Target: 4a-hydroxytetrahydrobiopterin dehydratase from a Flavobacteriaceae bacterium.

Target sequence: MTLYTSNTYAIALEEAAEHWHWLNGALNAEFLFLDFKEAFAFMQQVANLAENHQHHPDWQNIYNKVQIRLHTHDQKAVTDLDIELAKSISALYEKLISAKI

Starting nanobody, numbered sequentially along the chain: QVQLVESGGGLVQAGGSLRLSCAASGRTFSLGSMGWFRQAPGKEREFVAAIGRHSIYTYYADSVKGRFTISRDNAKNTVYLQMNSLKPEDTAVYYCAASEYNLRIYLLRGITLYWGQGTQVTVSS

Backbone model:
């Protein structure tokens, strides 16, 4: 299992890196939607991704905003589990916003 | 929260070059997309260029494509616009814009942005 740092996470994320930033030993992203319904629909799909990955986010929703924090609790670090889930979440987000154009 | 200060504007002859800078301060660690807009007298503010959080994606208005280059230096919290082959129609006040979100599409639409005060660019013939 690879551990990542503030210097290595972005390369590992590839194109997904545009959505994520390092803060307090975790990957952090902030997603904005047109309204609450769209934010919640996104969260429902992220929940499916988390179950498929067997890895779950720390997250919150405020109206049209979804904030997601990823790290691996038992490793107290960012691992491949966080990177792979982050990539999946970013791909989902890009698919959703492309459909609205 | 986040403050943006533009610099580098001025008077230049057609065909010349200028480099604009925009320094961000405040809560910059969570900044996502950054970019540039411009507004000529009597016209609506229009999109010029944008760049993503890690410089993976860049976007340009068709009118500046091939002549302008956007870049950013996250260590300095600064975004740059290199403007080459300037034309009189590039004359405008140039505004720096930023968002806390990755707004590839929304930044292009000018939604939910922090704005700088603007810097004047004047291109004489």
């Amino acid at each position: 299992m690879t551990l990542y740092t503030s210097n290595t996470y972005a390369i590992a994320l590839e194109e997904a890196a545009e959505h994520w930033h390092w803060l307090n030993g975790a990957l952090n992203a902030e997603f904005l939607f047109l309204d609450f319904k769209e934010a919640f629909a996104f969260m429902q799909q992220v929940a499916n991704l988390a179950e498929n990955h067997q890895h779950h986010p720390d997250w919150q929703n405020i109206y049209n905003k979804v904030q997601i924090r990823l790290h691996t609790h038992d490793q107290k670090a960012v691992t491949d589990l966080d990177i792979e889930l982050a990539k999946s979440i970013s791909a989902l987000y890009e698919k959703l916003i492309s459909a609205k154009i | 929260q986040v403050q943006l200060v533009e610099s580098g504007g001025g008077l230049v002859q057609a065909g010349g070059s200028l480099r604009l800078s925009c320094a961000a301060s405040g809560r910059t660690f969570s900044l996502g997309s950054m970019g540039w807009f411009r507004q000529a007298p009597g016209k609506e503010r229009e999109f010029v260029a944008a760049i993503g959080r890690h410089s993976i994606y860049t976007y340009y208005a068709d009118s500046v494509k091939g002549r302008f280059t956007i870049s950013r230096d996250n260590a300095k919290n600064t975004v740059y616009l290199q403007m080459n082959s300037l034309k009189p129609e590039d004359t405008a006040v140039y505004y720096c814009a930023a968002s806390e979100y990755n707004l590839r599409i929304y930044l292009l639409r000018g939604i939910t942005l922090y704005w700088g005060q603007g810097t004047q660019v004047t291109v004489s013939s």

Nothing here is assayed; every structure and every effect on binding is a model's prediction.

## Design 1: Y57R, Y101T

The starting nanobody is the first template. Its Y57, in CDR2, lies against target E18 and hydrogen-bonds to it through the backbone, while Y101, in CDR3, covers target E30, F31, L32 and K65. The binder with Y57R and Y101T is a weaker predicted hit than the template.

The model cannot place it reliably. Losing aromatic surface in both loops is a plausible cause, though the substitutions cannot be judged separately.

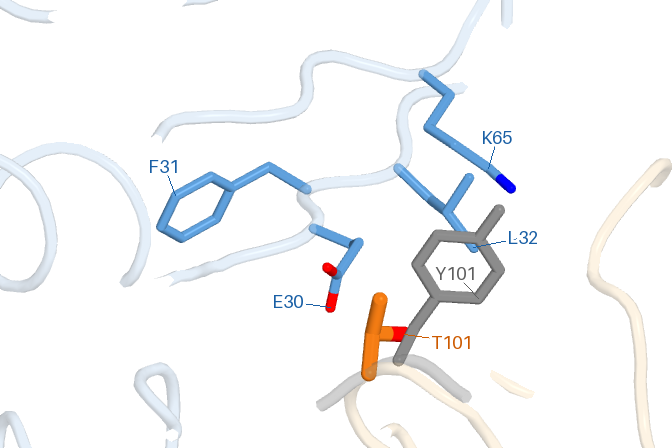
Y101T beside target E30, F31, L32 and K65, with the old side chain gray, the new one orange and target residues blue. Here and below, any dashes link polar atoms that lie close in one sampled model; the text counts only contacts that most of the models share.

## Design 2: Y57L, R104K

Binder Y57 rests on target E18, and R104 in CDR3 forms a salt bridge with target E94. Y57L with R104K yields a binder expected to grip about as firmly as the template, which stays.

L57 still touches target E18, without the backbone hydrogen bond, and K104 keeps the salt bridge. Binder R53 and S55 also lose hydrogen bonds to E18, perhaps offset by new CDR3 packing against target Y93 and L32.

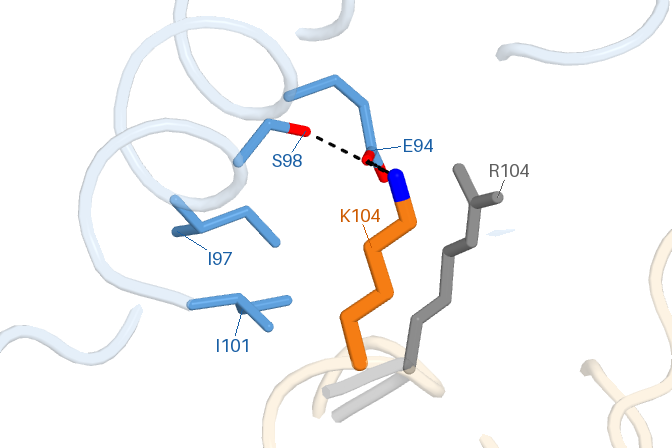
R104K with target E94, I97, S98 and I101.

## Design 3: L103R, I105L

In CDR3, L103 sits against L32 on a target strand, and I105 has no steady partner. My guess from the model is that L103R with I105L weakens binding.

No dependable pose emerges. Arginine may fit poorly because it brings a charge to a hydrophobic contact, but I105L could contribute.

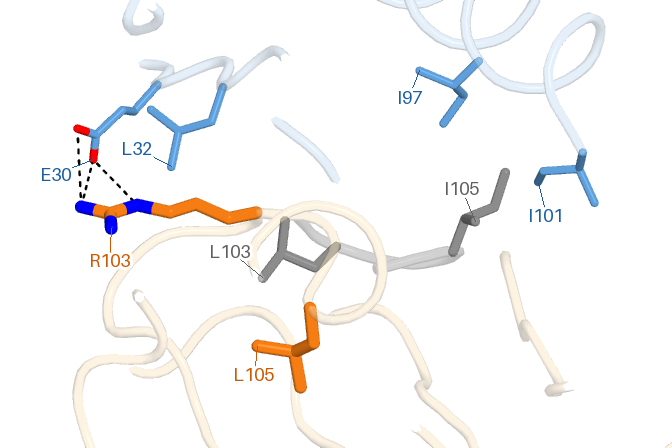
L103R and I105L with target E30, L32, I97 and I101.

## Design 4: H54R, I56R

In CDR2, H54 hydrogen-bonds to target Y9, A17, E18 and W20, while I56 lies along target helix residues E15 and E18. The binder with both arginines is computed to be a weaker hit than the template.

Its placement is uncertain. Nearby glutamates might seem to invite arginine, but two long, charged side chains probably disturb the loop's close fit.

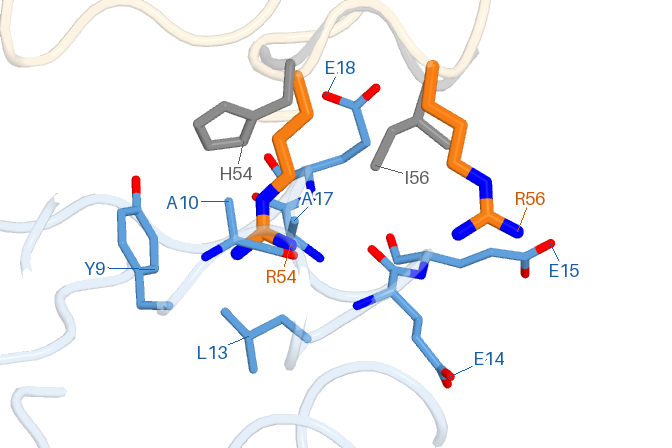
H54R and I56R laid onto the template's pose, near target Y9, E15, A17 and E18.

## Design 5: G52L, Y101W

Binder G52, in CDR2, only grazes target E18, and Y101 covers the target strand from E30 to L32. G52L with Y101W yields a binder predicted to grip less firmly than the template.

The model settles on no clear arrangement. Both substitutions add bulk, so crowding at either site is possible.

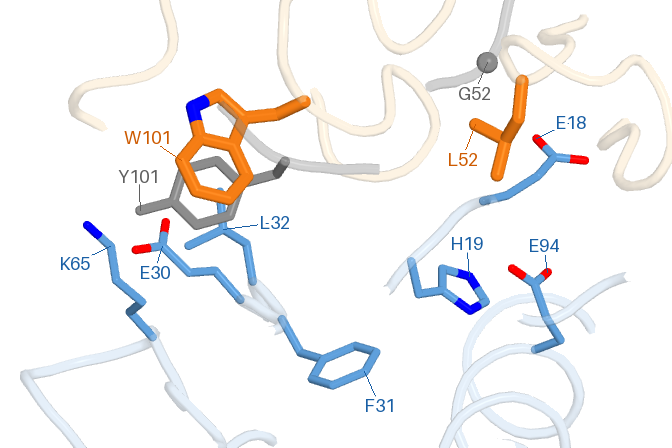
Y101W and G52L with target E18, H19, E30, F31 and L32.

## Design 6: L103V, Y106E, L107E

Binder L103 touches target L32, while its CDR3 neighbours Y106 and L107 make no lasting contact. Going by the prediction, these three substitutions together weaken binding.

There are no trustworthy contacts to explain this. A shorter side chain and two added negative charges may change how the loop sits.

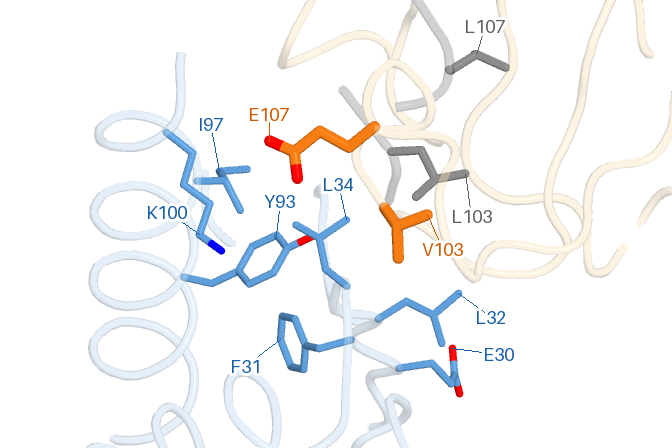
L103V and L107E with target L32, L34, Y93, I97 and K100.

## Design 7: I56G

Binder I56 leans on target E15 and E18, and its backbone hydrogen-bonds to E18. The binder with I56G is a weaker modelled hit than the template.

The pose is unresolved, but this substitution stands alone. Glycine removes the packing side chain and frees the backbone, which likely loosens the loop around target E18.

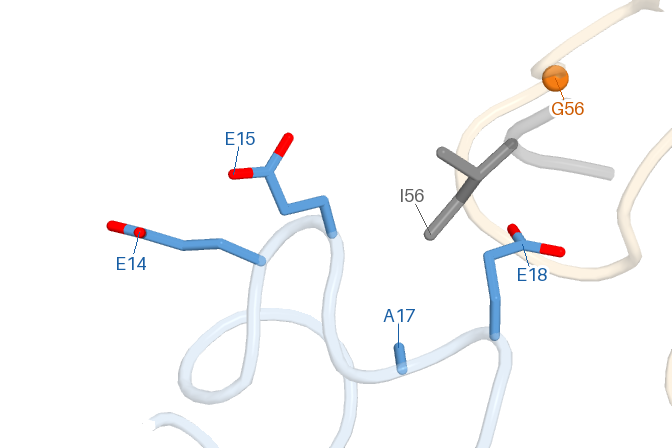
I56G with target E14, E15, A17 and E18.

## Design 8: S55G, N102L, L107E

Binder S55 makes a backbone hydrogen bond to target E18, N102 contacts target E18 and H19, and L107 has no stable partner. The substitutions yield a binder predicted to grip more firmly, and it becomes the template.

L102 rests on target H19, G55 only brushes E18, and E107 skims Y93 and I97. Binder Y57 gains contact with target E94, while H54 loses its bond to target W20. Leucine may suit the histidine ring better than asparagine does, but its effect is not isolated.

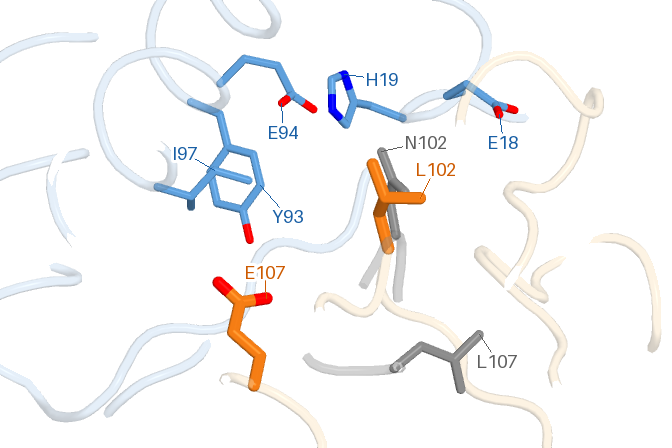
N102L and L107E with target E18, H19, Y93, E94 and I97.

## Design 9: G52S, I111L

Binder G52 lies just within reach of target E18, and I111 in CDR3 presses on target L32. My reading of the model is that G52S with I111L greatly weakens binding.

No reliable complex results. Even serine may be too large at 52, or leucine's different branching may fit poorly at 111.

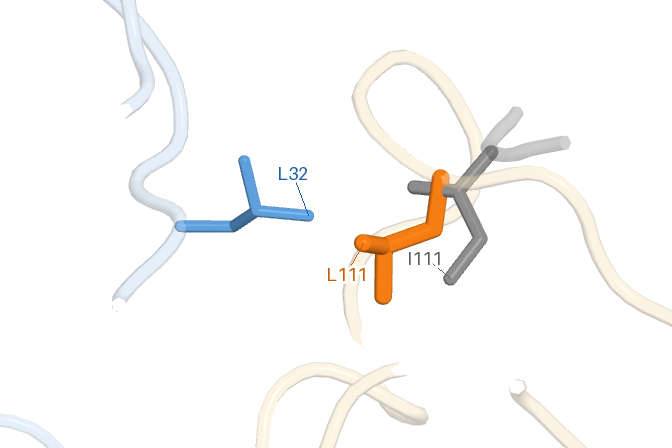
I111L beside target L32.

## Design 10: R104L

Binder R104 forms a salt bridge with target E94 and lies against I97. The binder with R104L is a stronger predicted hit and becomes the template.

L104 scarcely reaches target I97, and the pose shifts. Binder I56 gains target A17, and Y57 gains E15 and H19, while binder F29 and R53 lose packing. The salt bridge is dispensable here, and the benefit seems to come from reseating the nanobody more than from leucine's own contact.

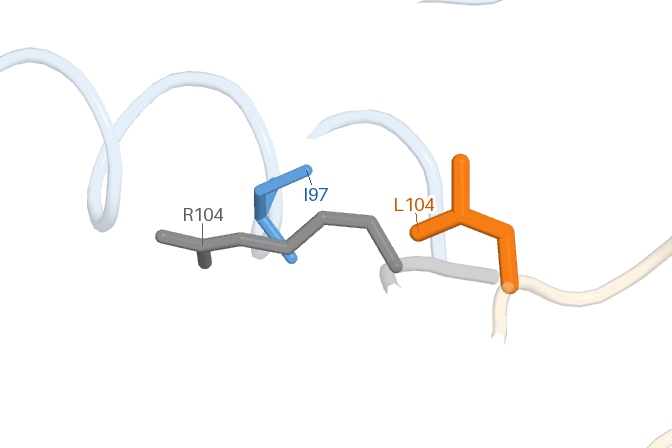
R104L beside target I97, with the old binder laid onto the new pose.

## Design 11: H54N, Y57H, Y106F

Binder H54 holds target E18, Y57 spans target E15, E18, H19 and E94, and Y106 now touches target L34. The substitutions yield a binder expected to grip far less firmly than the template.

N54 keeps the E18 contacts, H57 adds a hydrogen bond to E18 but leaves H19, and F106 moves to target K100. Binder I56 loses target A17, and Y101 loses a hydrogen bond to target K65. These scattered losses may matter, though they do not clearly explain so large a drop.

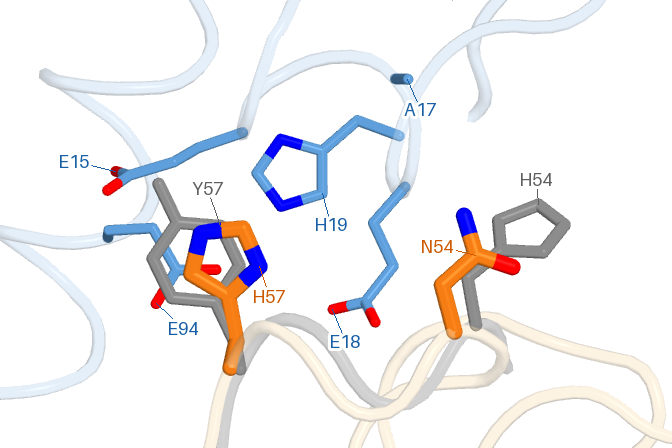
Y57H and H54N with target E15, A17, E18, H19 and E94.

## Design 12: I105L, R109G, I111L

In CDR3, I105 meets target I101, R109 lies on target Y63 with a backbone hydrogen bond to N64, and I111 meets target L32. From the computation, I expect this trio to weaken binding sharply.

The model finds no convincing placement. Glycine may make the loop too flexible, and the leucines reshape two hydrophobic contacts.

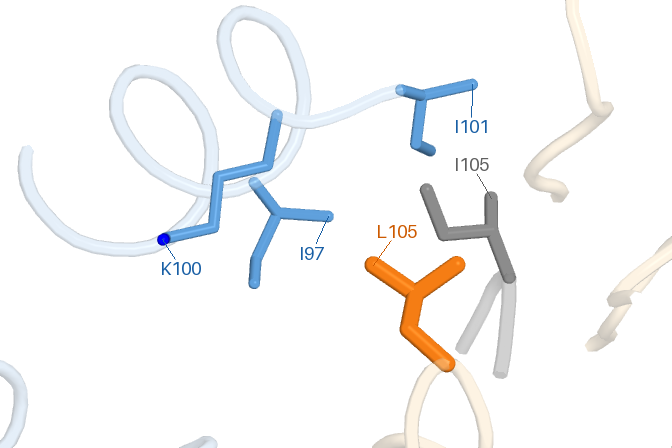
I105L with target I97, K100 and I101.

## Design 13: H54L, R109P

Binder H54 touches target E18 and R109 touches target Y63; their backbones hydrogen-bond to target E18 and N64, respectively. The binder with H54L and R109P is a stronger computed hit and takes over as template.

Both backbone bonds survive. L54 adds packing against target A17, P109 rests on target L34, and binder R53 gains a bond to the A17 backbone, although I56 leaves A17. Better nonpolar contact or a proline-stiffened CDR3 could account for the gain.

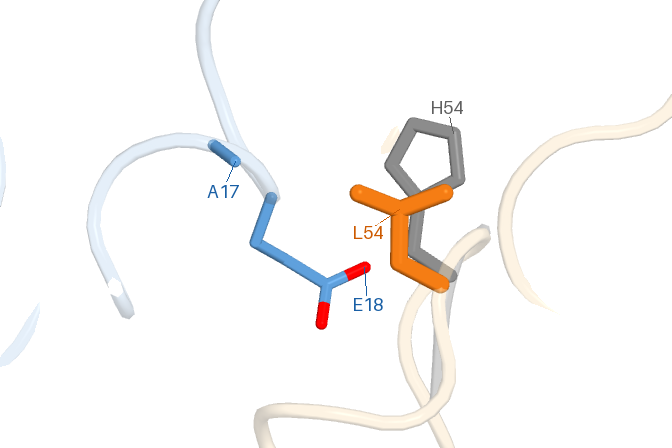
H54L with target A17 and E18.

## Design 14: L103V, Y106E

Binder L103 now contacts target I97, and Y106 lies against target L34 and K100. L103V with Y106E yields a binder modelled to grip more firmly, so both are carried forward.

V103 meets target Y93 and I97, while E106 keeps L34 and forms a salt bridge with K100. Framework F47 also gains target I101. Together with the inherited L107E, these are the substitutions that fare worse in design 6. The intervening changes probably position CDR3 where valine and glutamate find suitable partners.

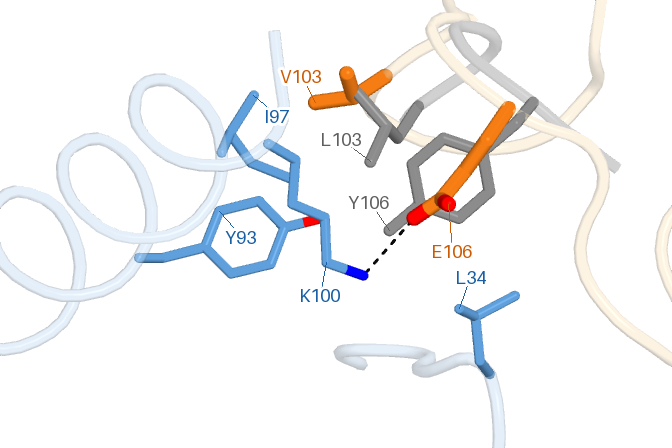
Y106E and L103V with target L34, Y93, I97 and K100.

## Design 15: I111L

Binder I111 sits on target L32. My guess, following the model, is that I111L alone weakens binding.

L111 still touches L32, but binder Y101 loses its packing against target F31 and its hydrogen bonds to Y93 and the L32 backbone. Isoleucine's shape appears to support the nearby tyrosine. This may explain part of the losses in designs 9 and 12.

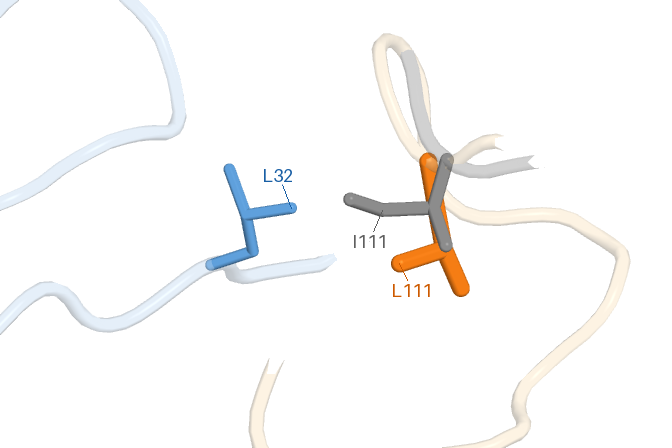
I111L next to target L32.

## Design 16: G52D

Binder G52 makes only glancing contact with target E18. The binder with G52D is a far weaker predicted hit than the template.

Its position on the target is undetermined. Aspartate likely adds both crowding and charge repulsion beside E18. A lack of room would also fit the designs carrying leucine or serine here.

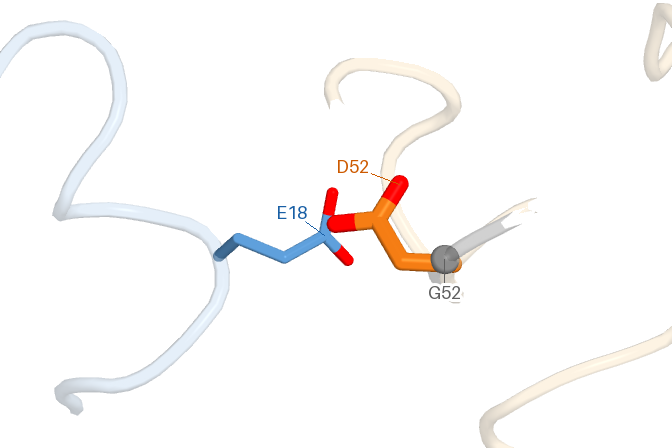
G52D laid onto the template's pose, beside target E18.

## The best design

Design 14 is the best overall, carrying H54L, S55G, N102L, L103V, R104L, Y106E, L107E and R109P. It is predicted to bind far better than the starting nanobody, with a confidently modelled interface.

Final sequence: QVQLVESGGGLVQAGGSLRLSCAASGRTFSLGSMGWFRQAPGKEREFVAAIGRLGIYTYYADSVKGRFTISRDNAKNTVYLQMNSLKPEDTAVYYCAASEYLVLIEELPGITLYWGQGTQVTVSS

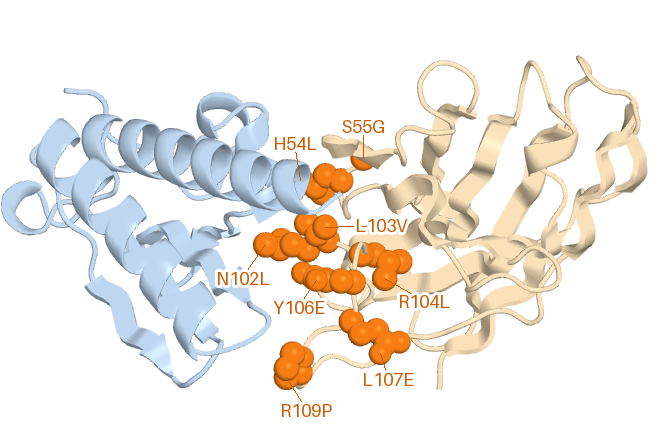
The whole final complex, with the target pale blue, the binder pale orange and side chains that differ from the start as orange spheres.

The predictions favor a CDR2 that holds target E18 through backbone hydrogen bonds from binder 53, 54, 56 and 57. Leucine at 54, isoleucine at 56 and tyrosine at 57 supply the surrounding packing, and 52 is best left as glycine. Binder Y59 adds a hydrogen bond to target E94.

In CDR3, they favor mostly hydrophobic side chains. Binder Y101, L108, P109 and I111 cover the target stretch from F31 to L34, L102 meets target H19, and V103 and I105 lie along target Y93, I97 and I101. Leucine is preferred to arginine at 104, and glutamate suits 106 once it can reach target K100.

The predictions argue against adding a side chain at 52, removing the one at 56, or swapping I111 for leucine. With less certainty, since these come only in combinations, they also disfavor replacing Y101 or placing arginine at 54, 56, 57 or 103, despite the target's nearby acidic residues.